# Mutating a minibinder against a Methanimicrococcus DUF5640 protein

The target is a DUF5640 domain-containing protein from Methanimicrococcus, possibly a single domain of it, and the binder is a 91-residue minibinder.

Target sequence: MFSGCLGNSITGTWKSDDSSATITINKDGTYVASMGVVELKGDWVEDGDNYAFYFQGAKIGSAAFEDKKLRVTLGSGLLNISGTFTKQ

Starting design: NDADFFGNFDFKSFLNPEGRRIVEAKFKSMPPEEYRRVLEKIVDRIARRVAREAKRELRRTSPEDVPEVKIRYTLLKMAEVAREILRLARQ

The two are predicted to dock like this:
Amino acid sequence: MFSGCLGNSITGTWKSDDSSATITINKDGTYVASMGVVELKGDWVEDGDNYAFYFQGAKIGSAAFEDKKLRVTLGSGLLNISGTFTKQ
Amino acid sequence: NDADFFGNFDFKSFLNPEGRRIVEAKFKSMPPEEYRRVLEKIVDRIARRVAREAKRELRRTSPEDVPEVKIRYTLLKMAEVAREILRLARQ
């Protein structure tokens, strides 16, 4: 018998390879991204083969798997992260 | 309130645990009334500047893009307040 309940492979805590940023992605469709001393909270959804992140009703980011890592773009301007993340 | 569409800005709601700890540590090192007054001035100055920038851009923004422009300026305000609070905490 499978453990055919795949845990959502995107769920968990992801740490940026290049900075101190983290993203915690929850099974209930929420996320918390921590960047420096601020955090953004919102909702995530599957978007085709990718994932979309929302903040206050607007899409502010996306993610896609690159092998076992997650390539993320989230935020805008001075409050922005972009790069690869590794699951902790 | 007089801050355009940004309304009341609750900077504590977007600080992560580290940010909250930094602010609280600085608060302990100065009289609470002085800290509150300084912080209110910083937040108000930044909010007014960001609101002016947002208003200028929104004037030339089509209605369908207004929500995204507002989000971008909200994120800008968050980043600017956080940066200035950190600068204050390190004095």
């Amino acid at each position: 018998m499978f453990s055919g309940c795949l845990g959502n492979s995107i769920t968990g805590t992801w740490k940026s390879d290049d900075s101190s940023a983290t993203i915690t992605i929850n099974k209930d469709g929420t996320y918390v991204a921590s960047m420096g001393v601020v955090e953004l909270k919102g909702d995530w959804v599957e978007d085709g083969d990718n994932y979309a992140f929302y903040f206050q009703g607007a899409k502010i980011g996306s993610a896609a798997f690159e092998d076992k890592k997650l390539r993320v773009t989230l935020g805008s301007g001075l409050l922005n992260i972009s790069g690869t993340f590794t699951k902790q | 309130n007089d801050a355009d569409f940004f309304g009341n800005f609750d900077f504590k709601s977007f600080l992560n645990p580290e940010g909250r700890r930094i602010v609280e540590a600085k608060f302990k090192s100065m009289p609470p009334e002085e800290y509150r007054r300084v912080l209110e001035k910083i937040v108000d100055r930044i909010a007014r500047r960001v609101a002016r920038e947002a208003k200028r851009e929104l004037r030339r923004t089509s209605p369908e893009d207004v929500p995204e422009v507002k989000i971008r300026y909200t994120l800008l305000k968050m980043a600017e307040v956080a940066r200035e609070i950190l600068r204050l905490a390190r004095q």

The starting design holds on with a loop and a helix. In the loop, F14 packs against target V38 and pairs backbone to backbone with target E39. N16 pairs likewise with target V37 and hydrogen-bonds to target S34 and the G36 backbone. Along helix 4, I71 rests on target F55 and Q56, while L75, M78 and A79 cover a largely hydrophobic patch formed by target L40, G75, S76, L78 and L79. Farther along, L86 meets target V37.

All structures and binding outcomes here are computed predictions, and none has been measured. Each candidate is built on and compared with the baseline, the best design so far. Residues belong to the binder unless labelled as the target's.

## 1. L75K + R83Y

With L75K + R83Y, predicted binding is weaker, and no reliable pose emerges. The baseline's L75 sits against target L40, G75, S76 and L79, whereas R83 has no lasting contact. Burying a charged lysine among those residues is the likelier problem, though the mutations are not tested separately.

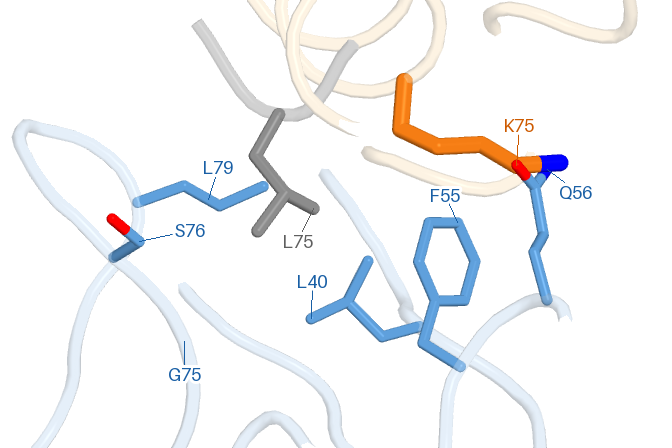
L75K laid onto the baseline pose near target L40, G75, S76 and L79, with the old side chain gray, the new one orange and target residues blue. The close-ups each come from a single predicted structure, whose polar contacts are dashed; a bond that most other predictions lack is treated as absent in the text.

## 2. E53R + I71A

E53R + I71A strengthens predicted binding. Position 53, in helix 3, makes no steady contact as either residue. Where isoleucine packed on target F55 and Q56, alanine only grazes them, and T74 now packs against and hydrogen-bonds to target Q56. A smaller side chain may let the helix settle there, but the reversed charge at 53 could also contribute. Both mutations enter the baseline.

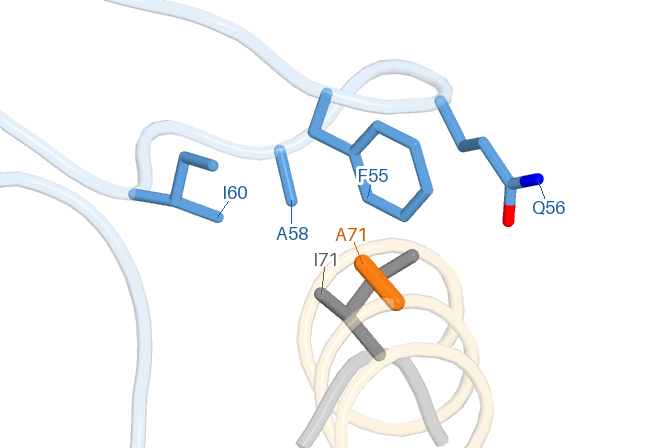
I71A beside target F55, Q56, A58 and I60.

## 3. F14M + L15P

For F14M + L15P, predicted binding is much weaker, and the complex cannot be modelled with confidence. In the baseline, F14 pairs with the backbone of target E39 and L15 brushes target V37 to E39. Proline restricts the backbone and lacks an amide hydrogen, so it may distort this loop.

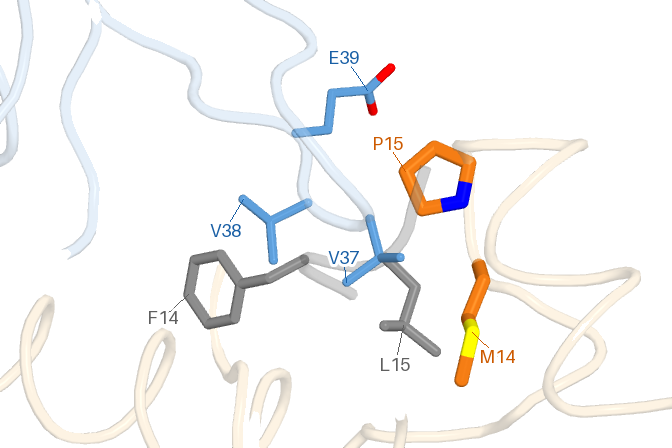
F14M + L15P laid onto the baseline pose beside target V37, V38 and E39.

## 4. L86V

L86V gives weaker predicted binding. Valine packs on target V37 just as leucine did, but T74 loses its hold on target Q56 and N16 stops packing on target V38, despite new contacts elsewhere. Valine's branched shape suits helices poorly, which might unsettle helix 4.

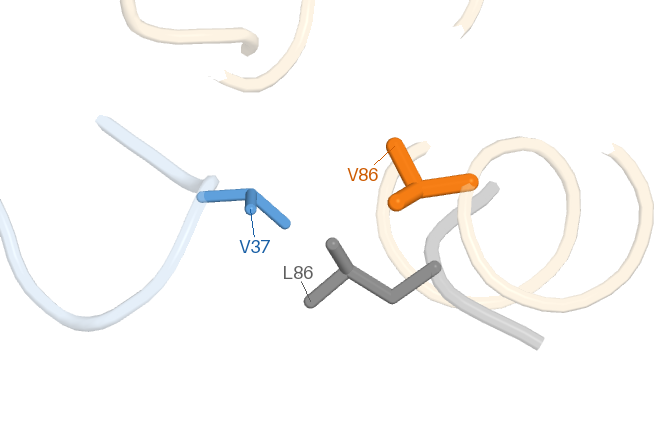
L86V next to target V37, with the old binder laid onto the new pose.

## 5. R72Y + L75M + M78K

R72Y + L75M + M78K weakens predicted binding sharply. Tyrosine reaches target G75 and L79, where arginine only skimmed target S76. However, M75 keeps just target L40 and F55, and K78 gives up methionine's packing on target L40 and L79. The pose shifts, and N16 loses its hydrogen bonds to target S34 and G36. The new aromatic contact apparently cannot offset these losses.

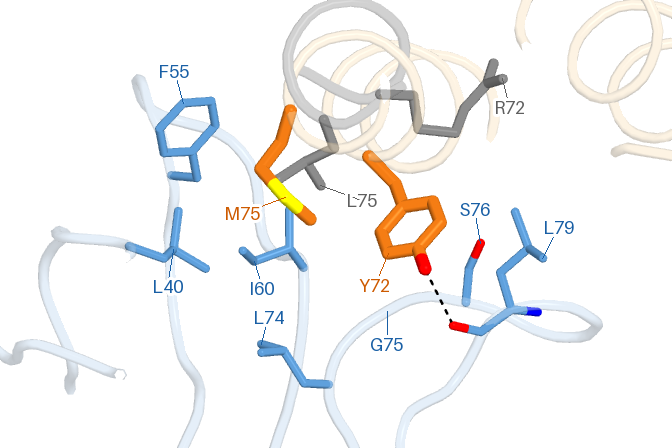
L75M and R72Y near target L40, F55, G75, S76 and L79.

## 6. F14L + N16M

Predicted binding for F14L + N16M is far weaker. Both positions keep their backbone pairing, but methionine cannot reproduce asparagine's hydrogen bonds to target S34 and the backbone of target G36 and V38. The binder moves, and T74 leaves target F55 and Q56. The small amide at 16 probably helps fix the loop's position.

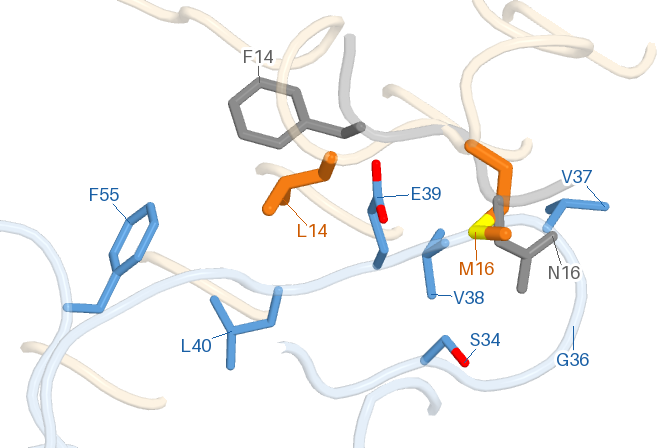
N16M and F14L along target S34 to L40.

## 7. F14K + A79L + A82M

F14K + A79L + A82M lowers predicted binding. K14 preserves the backbone bond to target E39. Leucine at 79 keeps alanine's contact with target L79 but loses target L78, while M82 packs on target V38, which alanine only grazed. The pose changes, again costing N16 its bonds to target S34 and G36. Extra bulk on the helix may push the binder out of place.

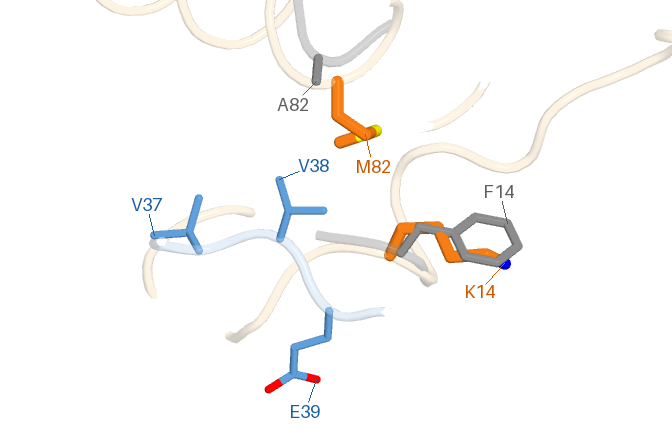
F14K and A82M beside target V37, V38 and E39.

## 8. L15D + N16D + L88R

With L15D + N16D + L88R, predicted binding falls steeply and no dependable pose remains. L15 touches the target only lightly in the baseline, and L88 has no steady contact. Aspartate resembles N16 in shape but lacks its side-chain hydrogen-bond donor, and the new negative charges may also be repelled by target E39.

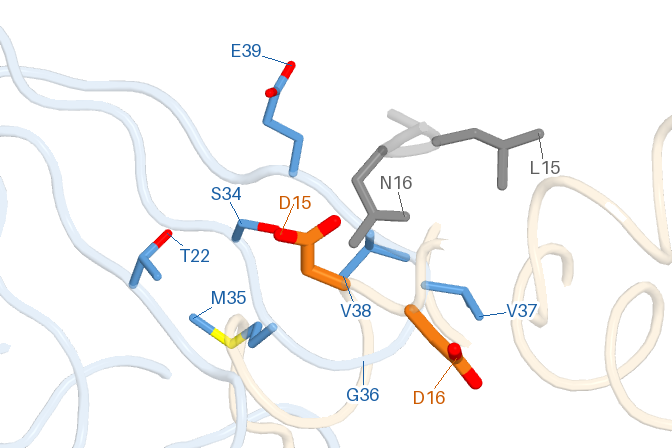
N16D and L15D laid onto the baseline pose along target S34 to E39.

## 9. G19F + T74Y + M78K

G19F + T74Y + M78K leaves predicted binding much weaker, without a trustworthy pose. The mutations put rings in place of G19, beside target V37, and T74, which hydrogen-bonds to target Q56. They also replace M78 with a charged residue against target L40 and L79. Crowding or buried charge could each be responsible.

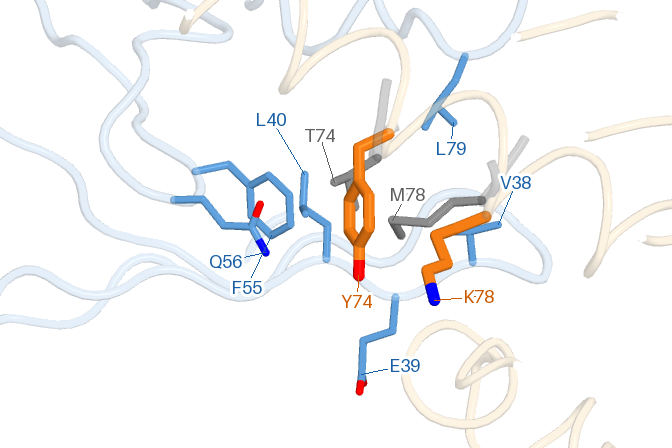
T74Y and M78K with target L40, F55, Q56 and L79.

## 10. L86R

L86R makes predicted binding stronger. Arginine only brushes target V37, where leucine packed. F14 gains target F55, and T74 stops packing on target Q56, but both changes also accompany L86V and so do not explain the gain. Arginine's helix preference, or its charge near a target with net negative charge, may help. The baseline now includes R86.

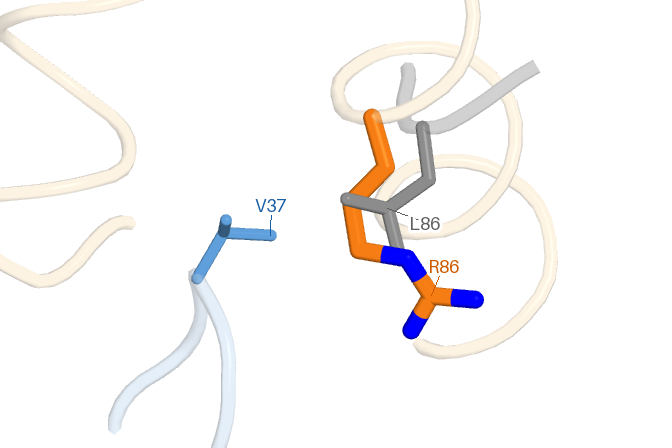
L86R next to target V37.

## 11. E18D + R72F

E18D + R72F results in weaker predicted binding. Glutamate skims target G36 and V37, whereas the shorter aspartate reaches only target G36. Phenylalanine barely meets target S76, like the arginine before it, and L75 loses its packing there. The ring gains no hydrophobic partner, though these small changes explain little.

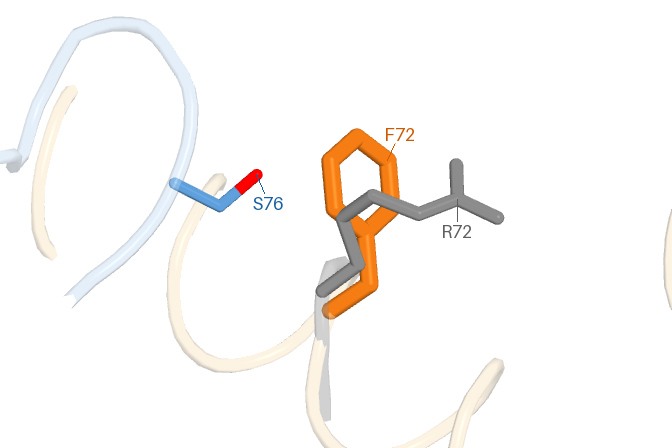
R72F near target S76.

## 12. A79M + I85M

For A79M + I85M, predicted binding drops greatly. Position 79 trades target L78 for target L79, and position 85 loses its packing on target V37. M78 also loses target L79, and the hydrogen bond from T74 to target Q56 disappears. A longer residue at 79 may displace its neighbours, although I85M could share the blame.

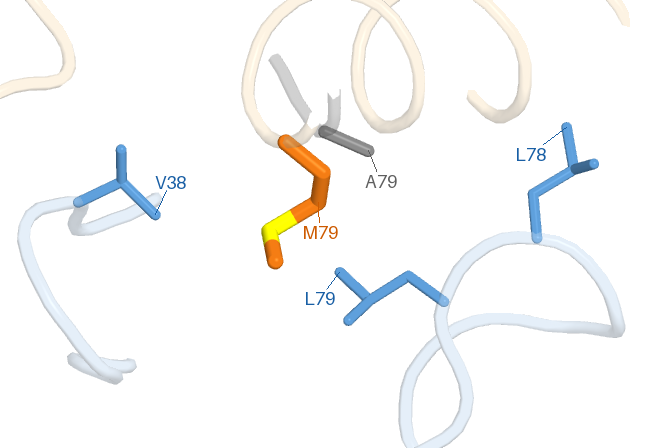
A79M among target V38, L78 and L79.

## 13. N16E + I22R + A71L

N16E + I22R + A71L is predicted to bind far more weakly, and its placement is uncertain. Glutamate lengthens and charges the side chain that hydrogen-bonds around target S34 and G36. Arginine adds charge near target V37, and leucine restores bulk by target F55 and A58. Losing N16 is a plausible cause, but it is not isolated.

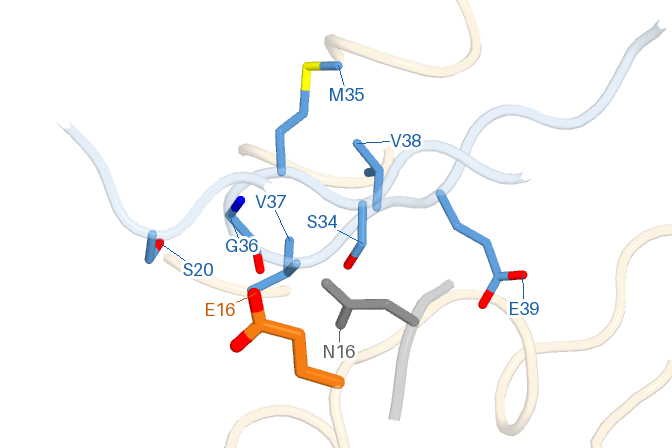
N16E laid onto the baseline pose along target S34 to E39.

## 14. P67A + A71M + L76Y

With P67A + A71M + L76Y, predicted binding weakens. Positions 67 and 76 stay in slight contact, with target G57 and A58 and with target L78 respectively. M71 packs on target A58 and I60, beyond alanine's light touch, and T74 and L75 also add packing. The contacts do not account for the loss, a reminder that more contact need not improve a design.

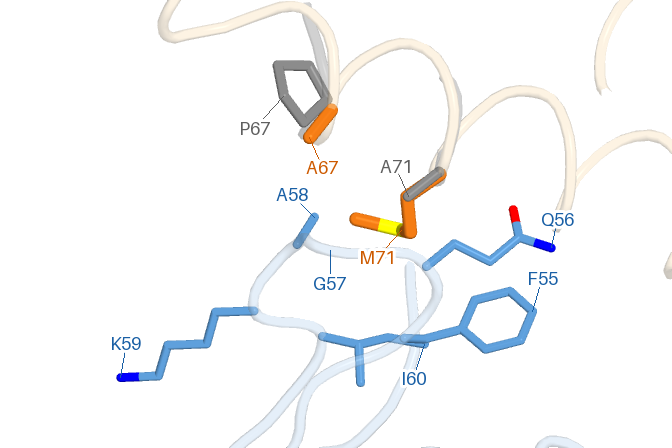
A71M and P67A beside target F55 to I60.

## 15. F27Y + E68Q + E80L

F27Y + E68Q + E80L yields stronger predicted binding. Where glutamate only grazed target A58, Q68 packs on it and hydrogen-bonds to the backbone of target K59. L80 newly brushes target L78, and position 27 still has no steady contact. The new hydrogen bond is an attractive explanation, though removing negative charges may matter too. All three mutations join the baseline.

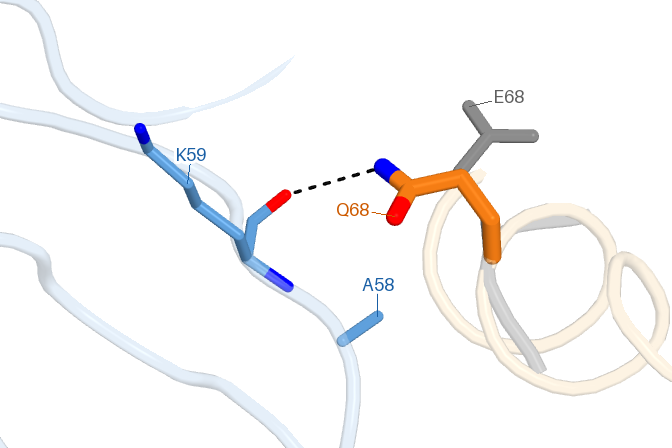
E68Q with target A58 and K59.

## 16. G19A

G19A makes predicted binding much weaker. Alanine packs on target V37, which glycine scarcely touched, while N16 loses its packing on target V38. This mutation stands alone, so the result suggests that even a methyl group at this spot in helix 2 interferes with the loop's fit.

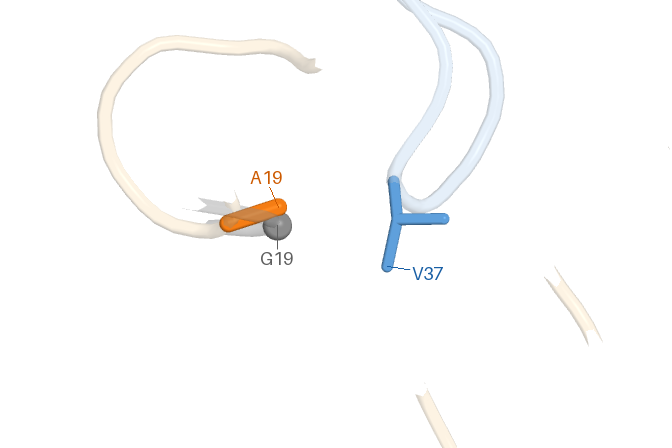
G19A against target V37.

## 17. G19D + R20D

Predicted binding with G19D + R20D is far weaker. D19 presses on target V37, and N16 again loses its packing on target V38, consistent with crowding at 19. D20 also gives up arginine's faint contact with target E39, replacing a complementary charge with a like one.

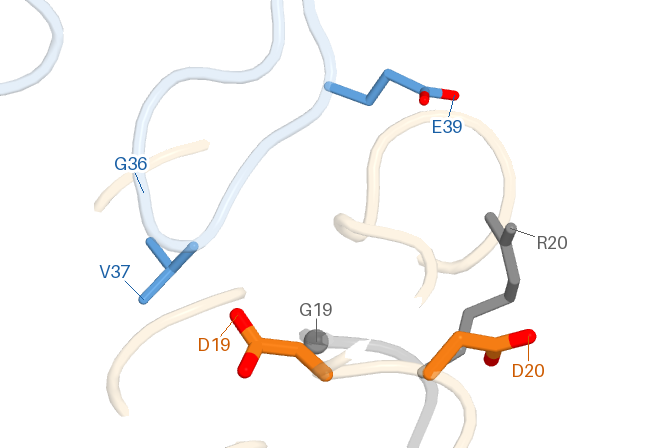
G19D and R20D near target G36, V37 and E39.

## 18. L15D + L75R + A79E

L15D + L75R + A79E greatly weakens predicted binding, and no convincing pose is found. The baseline's L75 packs on target L40, F55, I60, G75 and S76, and A79 on target L78 and L79. Charges are probably costly to bury there, and D15 adds another near target E39.

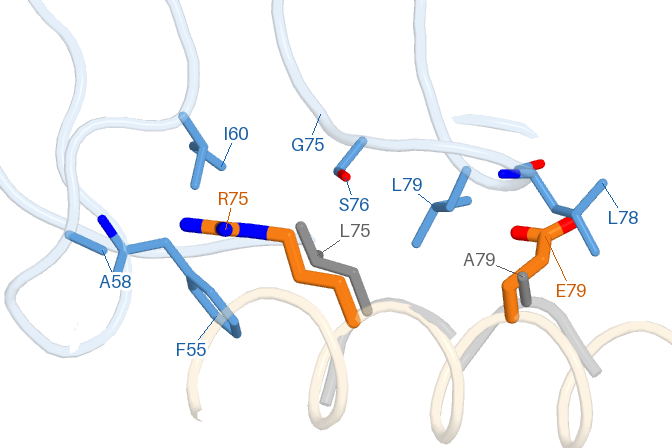
L75R and A79E laid onto the baseline pose near target F55, I60, G75, S76, L78 and L79.

## 19. A82G

A82G leaves predicted binding about the same. Glycine, like alanine, only skims target V37 and V38. L76 gains target L78 and M78 gains target V38, while F14 loses target F55. The methyl group seems dispensable, and the baseline keeps A82.

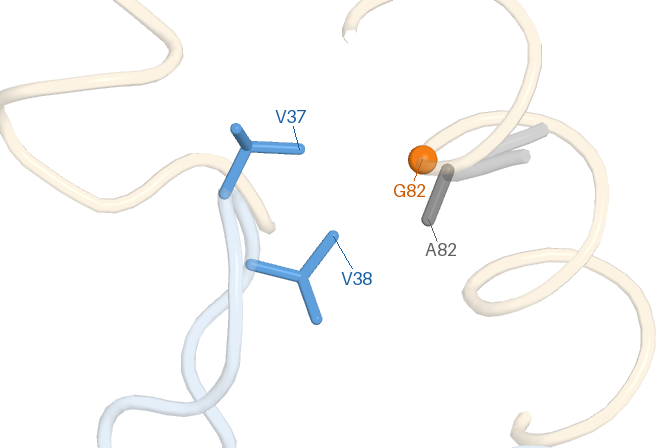
A82G beside target V37 and V38.

## The resulting design

The best design is candidate 15, carrying F27Y + E53R + E68Q + I71A + E80L + L86R. Its predicted binding is far stronger than that of the starting design, and its interface is modelled with confidence.

Final design: NDADFFGNFDFKSFLNPEGRRIVEAKYKSMPPEEYRRVLEKIVDRIARRVARRAKRELRRTSPEDVPQVKARYTLLKMALVAREIRRLARQ

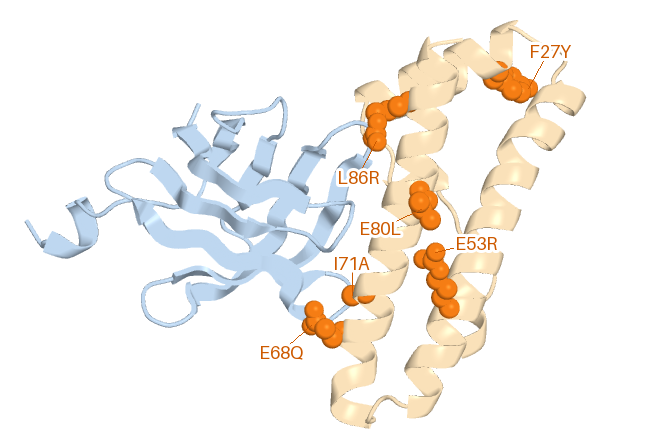
The whole final complex, with the target pale blue, the binder pale orange and the side chains that differ from the start as orange spheres.

## What this target wants from a binder

The predictions favor a loop that pairs with the backbone of target V37 and E39. F14 supplies part of that pairing and packs on target F55, while N16 offers a small, neutral amide to the region around target S34 and G36. Nearby, position 19 does best as glycine.

On helix 4, they favor hydrophobic L75 and M78 over the patch around target L40, with a small A79 against target L78 and L79. Polar residues suit the edge, where T74 hydrogen-bonds to target Q56 and Q68 to the target K59 backbone. Alanine at 71 accompanies stronger predicted binding, though it is never tested alone. I85 and R86 pack on target V37 in the final model, and arginine at 86 outperforms both leucine and valine.

The predictions argue against any side chain at 19 and against valine at 86. Less certainly, because these mutations come in groups, they also discourage replacing N16, putting proline or acidic residues in the loop, placing charges at 75, 78 or 79, and adding bulk at 71, 74 or 79.